# Fitting a helical minibinder to an isochorismatase family protein

How does a small helical protein grip a surface that is partly oily and partly polar? This site on an isochorismatase family protein from Actinomycetes mixes aromatic rings with charged groups, largely on loops. A binder has to cover the rings without depriving the charges of partners. All structures and changes in binding described here are predicted, not measured.

Target sequence: MATPDAAPATRTAFLALDYVTYIVDNFSADPSVAERAAHALAAARTAGLPVFHVLPQGMSEQIHPLLAPVEGETVLTKTSFSAFASTDLRELLEAAGVGRLVVAGVATSGTVLSTTRWAVDTGFQVTVCADACADPDPEINAVLLDESVAPKSWIGLWRIADVLPADEIPELRV

Starting binder: MSAKEKLVEKFKKLAIEAAKENKSEKEVFKILFDAFEEFRAENGDDIGSSYDTELYAFFPIFGELLKLVEKLKKQ

Predicted complex (target, then binder):
Amino acid sequence: MATPDAAPATRTAFLALDYVTYIVDNFSADPSVAERAAHALAAARTAGLPVFHVLPQGMSEQIHPLLAPVEGETVLTKTSFSAFASTDLRELLEAAGVGRLVVAGVATSGTVLSTTRWAVDTGFQVTVCADACADPDPEINAVLLDESVAPKSWIGLWRIADVLPADEIPELRV
Amino acid sequence: MSAKEKLVEKFKKLAIEAAKENKSEKEVFKILFDAFEEFRAENGDDIGSSYDTELYAFFPIFGELLKLVEKLKKQ
């Protein structure tokens, strides 16, 4: 057996993607995204979810203050949009018995899109925390997160994952 | 001088100018990112690597230059 024989792969982890101050400030059309992401992150912590922060290499000192890691949370740095491609994230998640992800970050069309598709293609169940995600283009954000906007397109994340606001995500309710 | 080396030199000049003009960190980041985008638009065929590879290679440089600007503003 190549995988670790850890707890069943039904645990949920929270992925906080690219919540660097400069990215949040410059690549979100939504000025409130950091506060909503902080709300989701606090809910994840209260629910006891393992938290993984994944951010661009070289920017670990620029994490948005509302979204700062606490003791026991994992911080990884990456060199691509996907949180998986240049990191040990998959191995760490598997070792922790994680089979489900709540994904949040900026930008929706960058790191969130790439990470969500990678995770689903490799067997994780994903919920995108919609109100904790933002994009420099609100129309693109809506195409990716809102089924009603482009319902015939295959690009929408709602086709491959649950897309819910933080307060509706079962794993974040205690 | 390679295209990447020319871009780094342009970044340094922009950072020094921004410090003299007392630009905020947000303004400096936008100035540098716009310069990166312009460089990609003008030199994309010569670079040979994907947009995201280049963007993620420049993030550490952005971080160091932002620190430099704040240090220079305090002089």
């Amino acid at each position: 057996m190549a995988t670790p024989d850890a707890a069943p792969a039904t645990r949920t982890a929270f992925l906080a993607l690219d919540y660097v101050t400069y990215i949040v400030d410059n690549f979100s059309a939504d000025p409130s995204v950091a506060e909503r992401a902080a709300h989701a992150l606090a809910a994840a912590r209260t629910a006891g979810l393992p938290v993984f922060h994944v951010l661009p290499q070289g920017m670990s000192e620029q994490i948005h203050p509302l979204l700062a890691p606490v003791e026991g949370e994992t911080v990884l740095t990456k060199t691509s949009f996907s949180a998986f491609a240049s990191t040990d994230l998959r191995e760490l998640l598997e070792a922790a018995g994680v089979g489900r992800l709540v994904v949040a970050g900026v930008a929706t069309s960058g790191t969130v899109l790439s990470t969500t598709r990678w995770a689903v293609d490799t067997g994780f169940q994903v919920t995108v925390c919609a109100d904790a995600c933002a994009d420099p283009d609100p129309e693109i954000n809506a195409v990716l997160l809102d089924e009603s906007v482009a319902p015939k397109s295959w690009i929408g994340l709602w086709r491959i994952a649950d897309v819910l606001p933080a307060d509706e995500i079962p794993e974040l309710r205690v | 001088m390679s295209a990447k080396e020319k871009l780094v030199e342009k970044f340094k000049k922009l950072a020094i100018e921004a410090a003299k003009e007392n630009k905020s960190e947000k303004e400096v980041f936008k100035i540098l990112f716009d310069a990166f985008e312009e460089f990609r638009a003008e030199n994309g065929d010569d670079i040979g690597s994907s947009y995201d590879t280049e963007l993620y290679a420049f993030f550490p440089i952005f971080g160091e230059l932002l620190k430099l600007v704040e240090k220079l503003k305090k002089q």

At the outset, the binder's second helix lays Glu25, Phe29 and Phe33 across the target's Tyr22, Asn26 and Phe27. Its third helix reaches other target residues, including Met59, Lys78 and Phe81. Each step edits the best binder so far, called the reference.

## Step 1: Glu26, His55, Asp56

With glutamate in place of Lys26, histidine in place of Leu55 and aspartate in place of Tyr56, this binder is predicted to bind far less tightly.

In the reference, Tyr56 hydrogen-bonds to the target's Asp18 and Lys78, Leu55 rests on target Phe81, and Lys26 only grazes the surface. The variant cannot be placed reliably. Aspartate may be too short, and repelled by Asp18, though any of these edits could contribute.

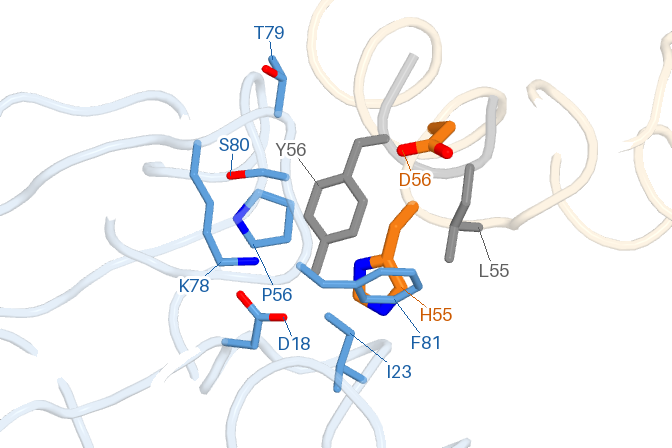
Aspartate in place of Tyr56 and histidine in place of Leu55 (old side chains gray, new orange), with target Asp18, Lys78 and Phe81 (blue). Each close-up shows one of several predicted models, with close polar atoms joined by dashes; the text counts only contacts that most of the models share.

## Step 2: Ser26, Ala33, Gly56

When serine goes in place of Lys26, alanine in place of Phe33 and glycine in place of Tyr56, modelled binding weakens sharply.

No dependable binding arrangement emerges. Phe33 no longer offers a ring to target Phe27, and glycine supplies neither Tyr56's bulk nor its hydrogen bonds. Losing both rings plausibly leaves too little surface to bury.

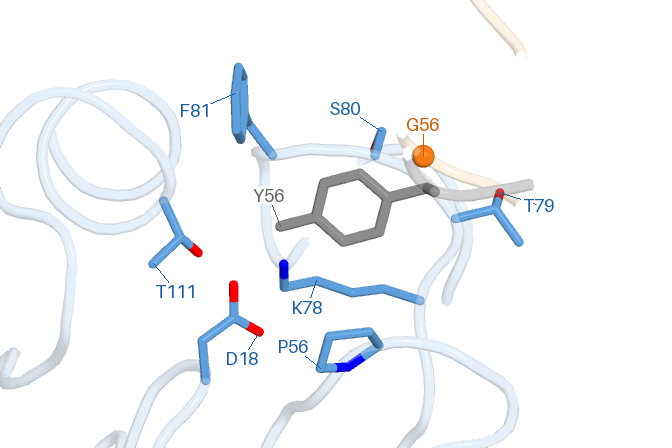
Glycine in place of Tyr56, overlaid on the reference pose, with target Asp18, Lys78 and Phe81.

## Step 3: Lys53, Arg60, Ala63

Here's the takeaway for lysine in place of Thr53, arginine in place of Pro60 and alanine in place of Gly63: predicted binding improves. This becomes the reference.

Pro60 lay against target Gly58, whereas Arg60 lies against Gln57. Lys53 now brushes target Thr79, Ala63 brushes target Gly58, Met59 and Gln62, and the binder's unedited Phe62 gains contact with Met59. Proline and glycine both tend to destabilize helices, so a steadier third helix may explain the shared gain.

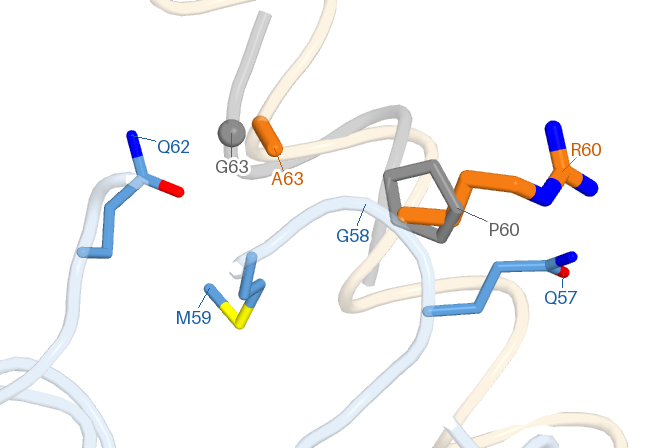
Arginine in place of Pro60 and alanine in place of Gly63, with target Gln57, Gly58, Met59 and Gln62.

## Step 4: Gln29, Pro60

Glutamine in place of Phe29, with proline in place of Arg60, leaves a much weaker binder in the prediction.

Phe29 nestles against the target's Tyr22, Asn26 and Phe27, and polar glutamine is probably a poor partner for those two rings. Proline also undoes part of step 3. The variant has no clear docking position, although the starting binder docked with Pro60, which casts more suspicion on glutamine.

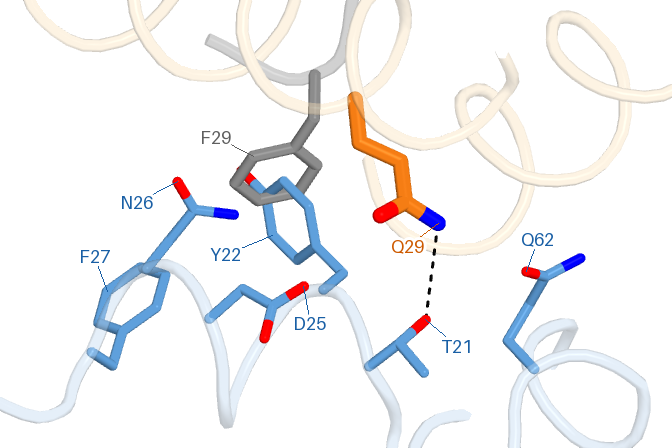
Glutamine in place of Phe29, with target Tyr22, Asn26 and Phe27.

## Step 5: Gln29, Pro60, Lys70

With glutamine in place of Phe29, proline in place of Arg60 and lysine in place of Glu70, computed affinity sinks far below the reference.

Glu70 has no lasting contact with the target, and the variant's placement is again uncertain. Reversing this charge evidently cannot offset the other two edits.

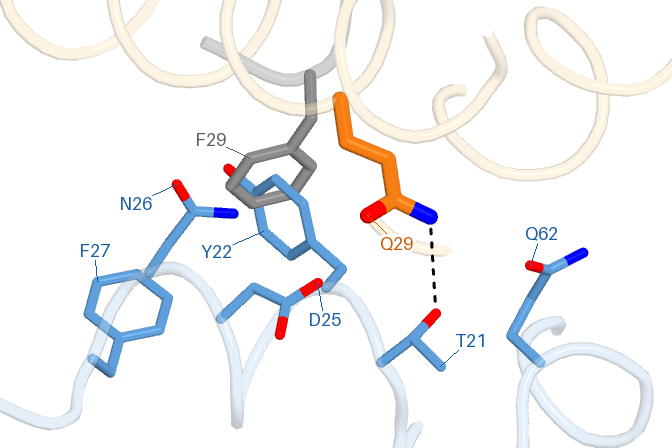
Glutamine in place of Phe29, shown with target Tyr22, Asp25, Asn26 and Phe27.

## Step 6: Lys17, Gln29, Pro60

With lysine in place of Glu17, glutamine in place of Phe29 and proline in place of Arg60, the binder is expected to hold far less tightly.

Glu17 sits on the first helix, outside the interface. This charge reversal also fails to restore a credible complex, presumably because it replaces nothing lost at positions 29 and 60.

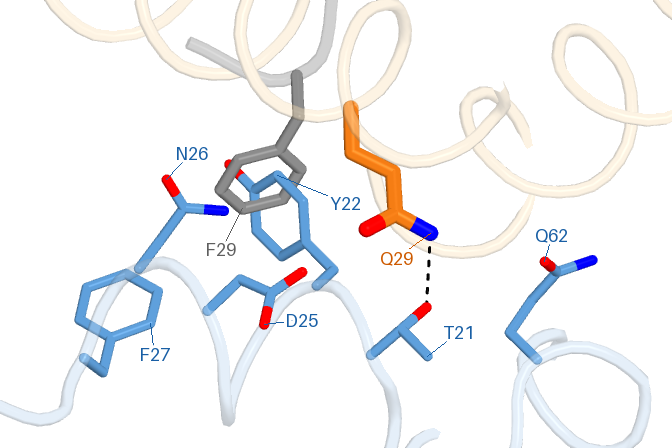
Glutamine in place of Phe29, alongside target Tyr22, Phe27 and Gln62.

## Step 7: Ser48, Glu57, Lys70

When serine goes in place of Gly48, glutamate in place of Ala57 and lysine in place of Glu70, predicted binding strengthens. All three edits are carried forward.

None of these positions touches the target steadily, before or after, so contacts do not explain the gain. Serine might restrain the binder's loop, while the new charges might suit its third helix.

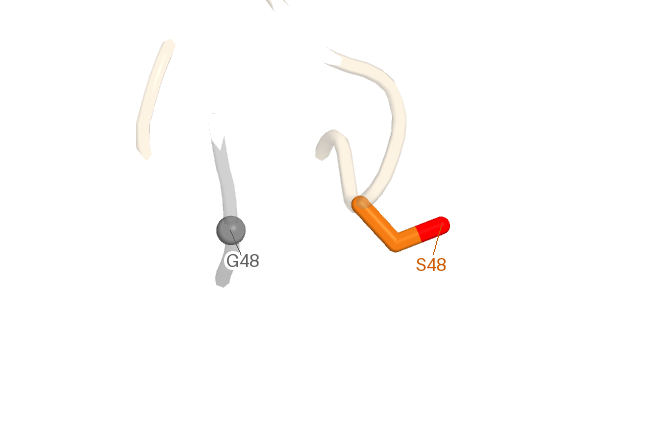
Serine in place of Gly48, with the old binder overlaid on the new pose and no target residue nearby.

## Step 8: Tyr29, His63

The takeaway for tyrosine in place of Phe29 and histidine in place of Ala63 is that modelled binding deteriorates severely.

Tyrosine keeps the ring facing target Tyr22 and Phe27 but adds a hydroxyl that needs a partner. Histidine adds bulk where alanine just reaches target Gly58, Met59 and Gln62. Either could spoil the fit, and there is no trustworthy structure to distinguish them.

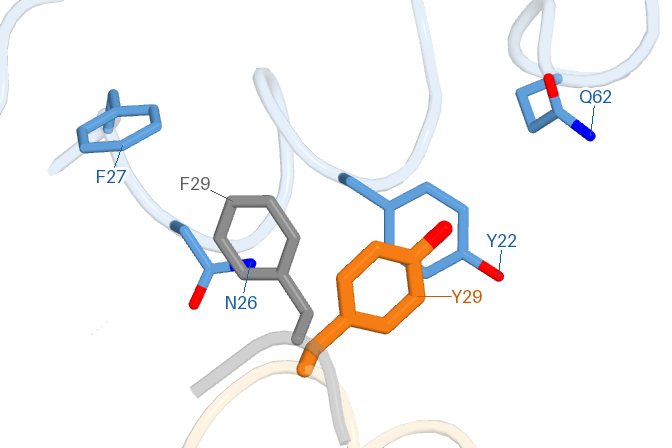
Tyrosine in place of Phe29, overlaid on the reference pose, with target Tyr22, Asn26 and Phe27.

## Step 9: Gln29, Met33, Pro60

Glutamine in place of Phe29, methionine in place of Phe33 and proline in place of Arg60 leave a far weaker predicted binder.

Both phenylalanines press on target Phe27 in the reference, while the variant finds no convincing position. Methionine is hydrophobic but flexible, and may not reproduce a flat ring's packing. Its own effect is hidden, however, because the other two edits already fail together.

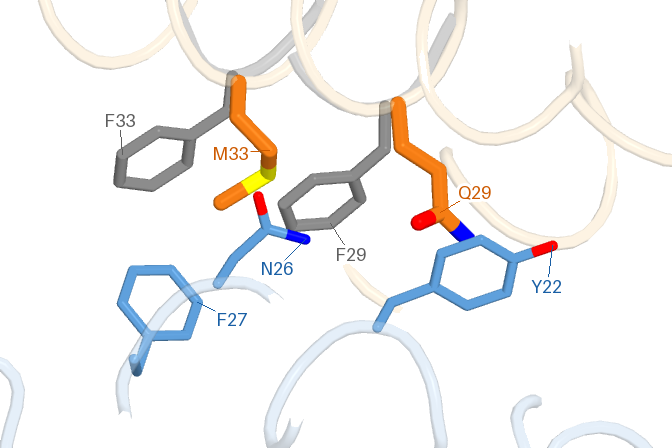
Glutamine and methionine in place of Phe29 and Phe33, overlaid on the reference pose, with target Tyr22 and Phe27.

## Step 10: Gln29, Met33, Lys44

With glutamine in place of Phe29, methionine in place of Phe33 and lysine in place of Gly44, expected affinity falls far below the reference.

Arg60 stays this time, yet the complex remains ill-defined. Gly44, on the second helix, has no stable target contact, so the missing rings are the likelier cause.

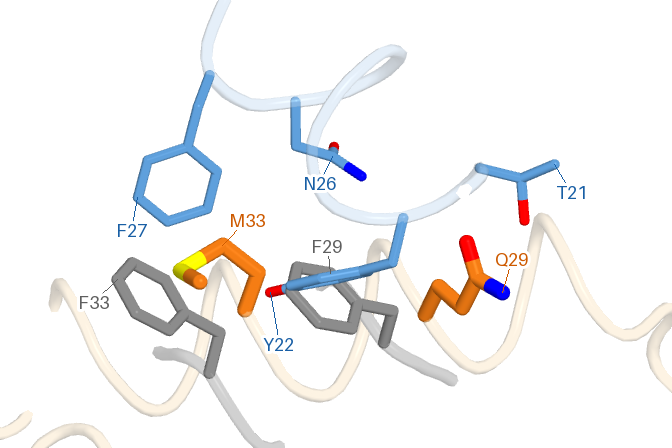
Glutamine and methionine in place of Phe29 and Phe33, with target Tyr22, Asn26 and Phe27.

## Step 11: Gln29, Met33, Phe47

With glutamine in place of Phe29, methionine in place of Phe33 and phenylalanine in place of Ile47, binding is predicted to be far looser.

Ile47 lies in a binder loop outside the interface, and the variant cannot be docked with confidence. A ring added there apparently cannot replace those facing target Phe27.

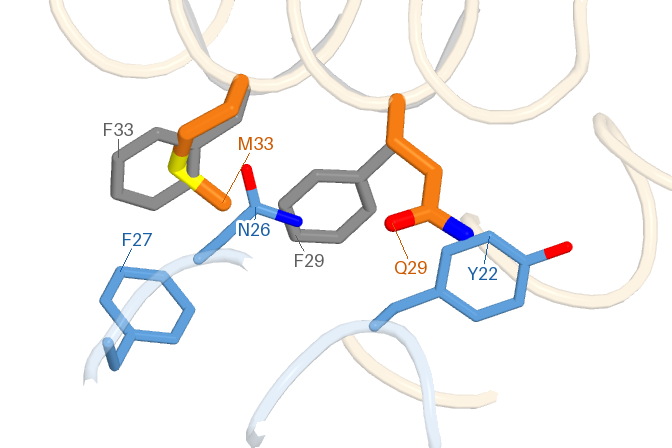
Glutamine and methionine in place of Phe29 and Phe33, laid onto the reference pose, with target Asn26 and Phe27.

## Step 12: Met33, Tyr59

When methionine goes in place of Phe33 and tyrosine in place of Phe59, computed binding weakens greatly.

Phe59 sits among the target's Ile23, Phe27, Pro56 and Met59, all nonpolar. A hydroxyl buried there could shed water without gaining a hydrogen bond. The variant's geometry is unresolved, though, and losing Phe33's ring may also matter.

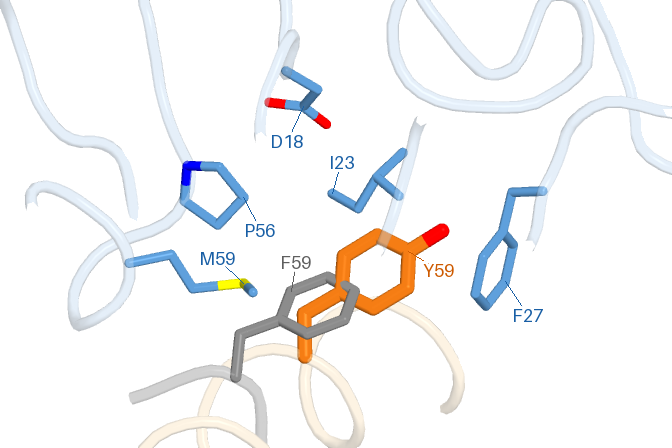
Tyrosine in place of Phe59, with target Ile23, Phe27, Pro56 and Met59.

## Step 13: Glu52, Pro63

For glutamate in place of Asp52 and proline in place of Ala63, the takeaway is that predicted binding holds about steady. The reference is kept.

Like aspartate, Glu52 lies against target Ser80 and Phe81 and hydrogen-bonds to the Phe81 backbone. Pro63 retains alanine's light contacts, so proline is not always costly in this helix. Binder Glu25 loses its packing against target Tyr22, as does binder Tyr56 against Asp18, without an evident net penalty.

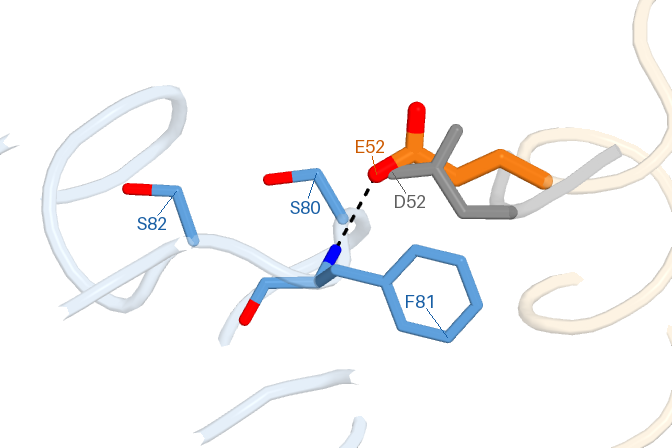
Glutamate in place of Asp52, with target Ser80, Phe81 and Ser82.

## Step 14: Thr8, Leu11

Threonine in place of Val8 and leucine in place of Phe11 leave a stronger binder in the prediction. It becomes the reference.

Both positions belong to the first helix, and neither engages the target before or after. The binder's helices may settle together differently, but the contacts offer no explanation.

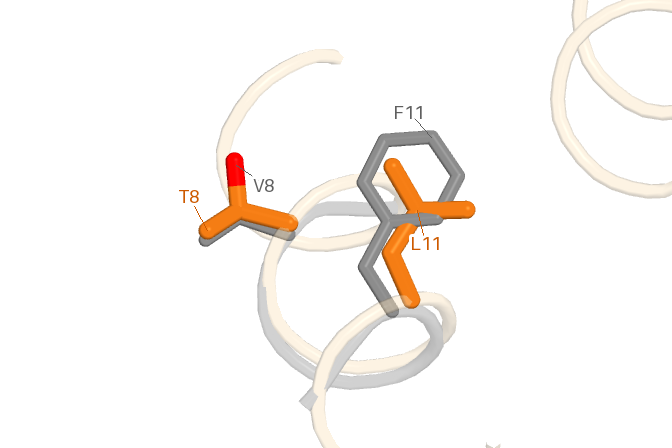
Threonine in place of Val8 and leucine in place of Phe11, with no target residue nearby.

## Step 15: Gln29, Glu67

With glutamine in place of Phe29 and glutamate in place of Lys67, modelled affinity drops far below the reference.

No reliable complex emerges, and losing the ring against target Tyr22 and Phe27 is again the main suspect. Lys67 has no persistent contact in the reference, but it formed a salt bridge with target Glu61 at the start, so charge repulsion could contribute.

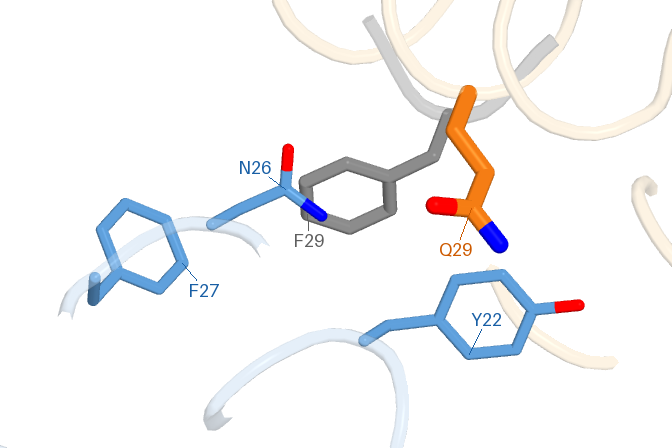
Glutamine in place of Phe29, overlaid on the reference pose, with target Tyr22, Asn26 and Phe27.

## What this target wants

The best design comes from step 14 and also carries the edits of steps 3 and 7. It is predicted to bind far better than the start, with a confidently modelled interface.

Final binder: MSAKEKLTEKLKKLAIEAAKENKSEKEVFKILFDAFEEFRAENGDDISSSYDKELYEFFRIFAELLKLVKKLKKQ

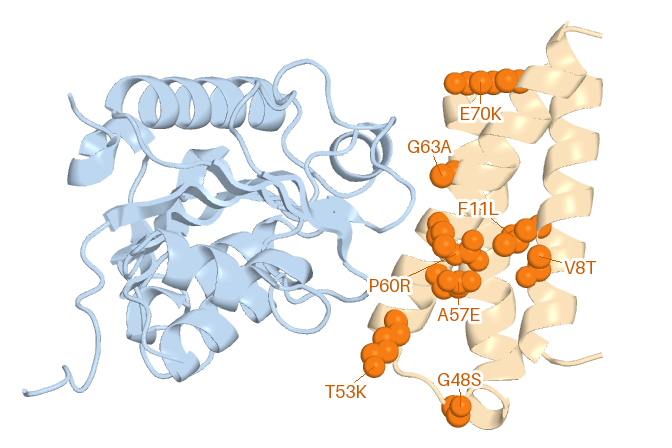
The final complex, with the target pale blue, the binder pale orange and side chains that differ from the start as orange spheres.

The predictions favor an aromatic binding face. Phe29 and Phe33 cover the patch around target Phe27, Phe59 meets target Ile23 and Met59, and Tyr56 combines broad packing with hydrogen bonds to target Asp18 and Lys78. Nonpolar Leu55, Phe62 and Leu66 extend this face.

Around it, the favored binder has Glu25 hydrogen-bonding to target Tyr22, either acidic residue at 52 for the target's Phe81 backbone, arginine at 60 against target Gln57, and a compact residue at 63. Edits outside the interface can also improve predicted binding.

The predictions argue against removing the rings at 29, 33 and 56, or adding hydroxyls at 29 and 59. None of these edits is tested alone, but every variant containing one is predicted to bind far worse.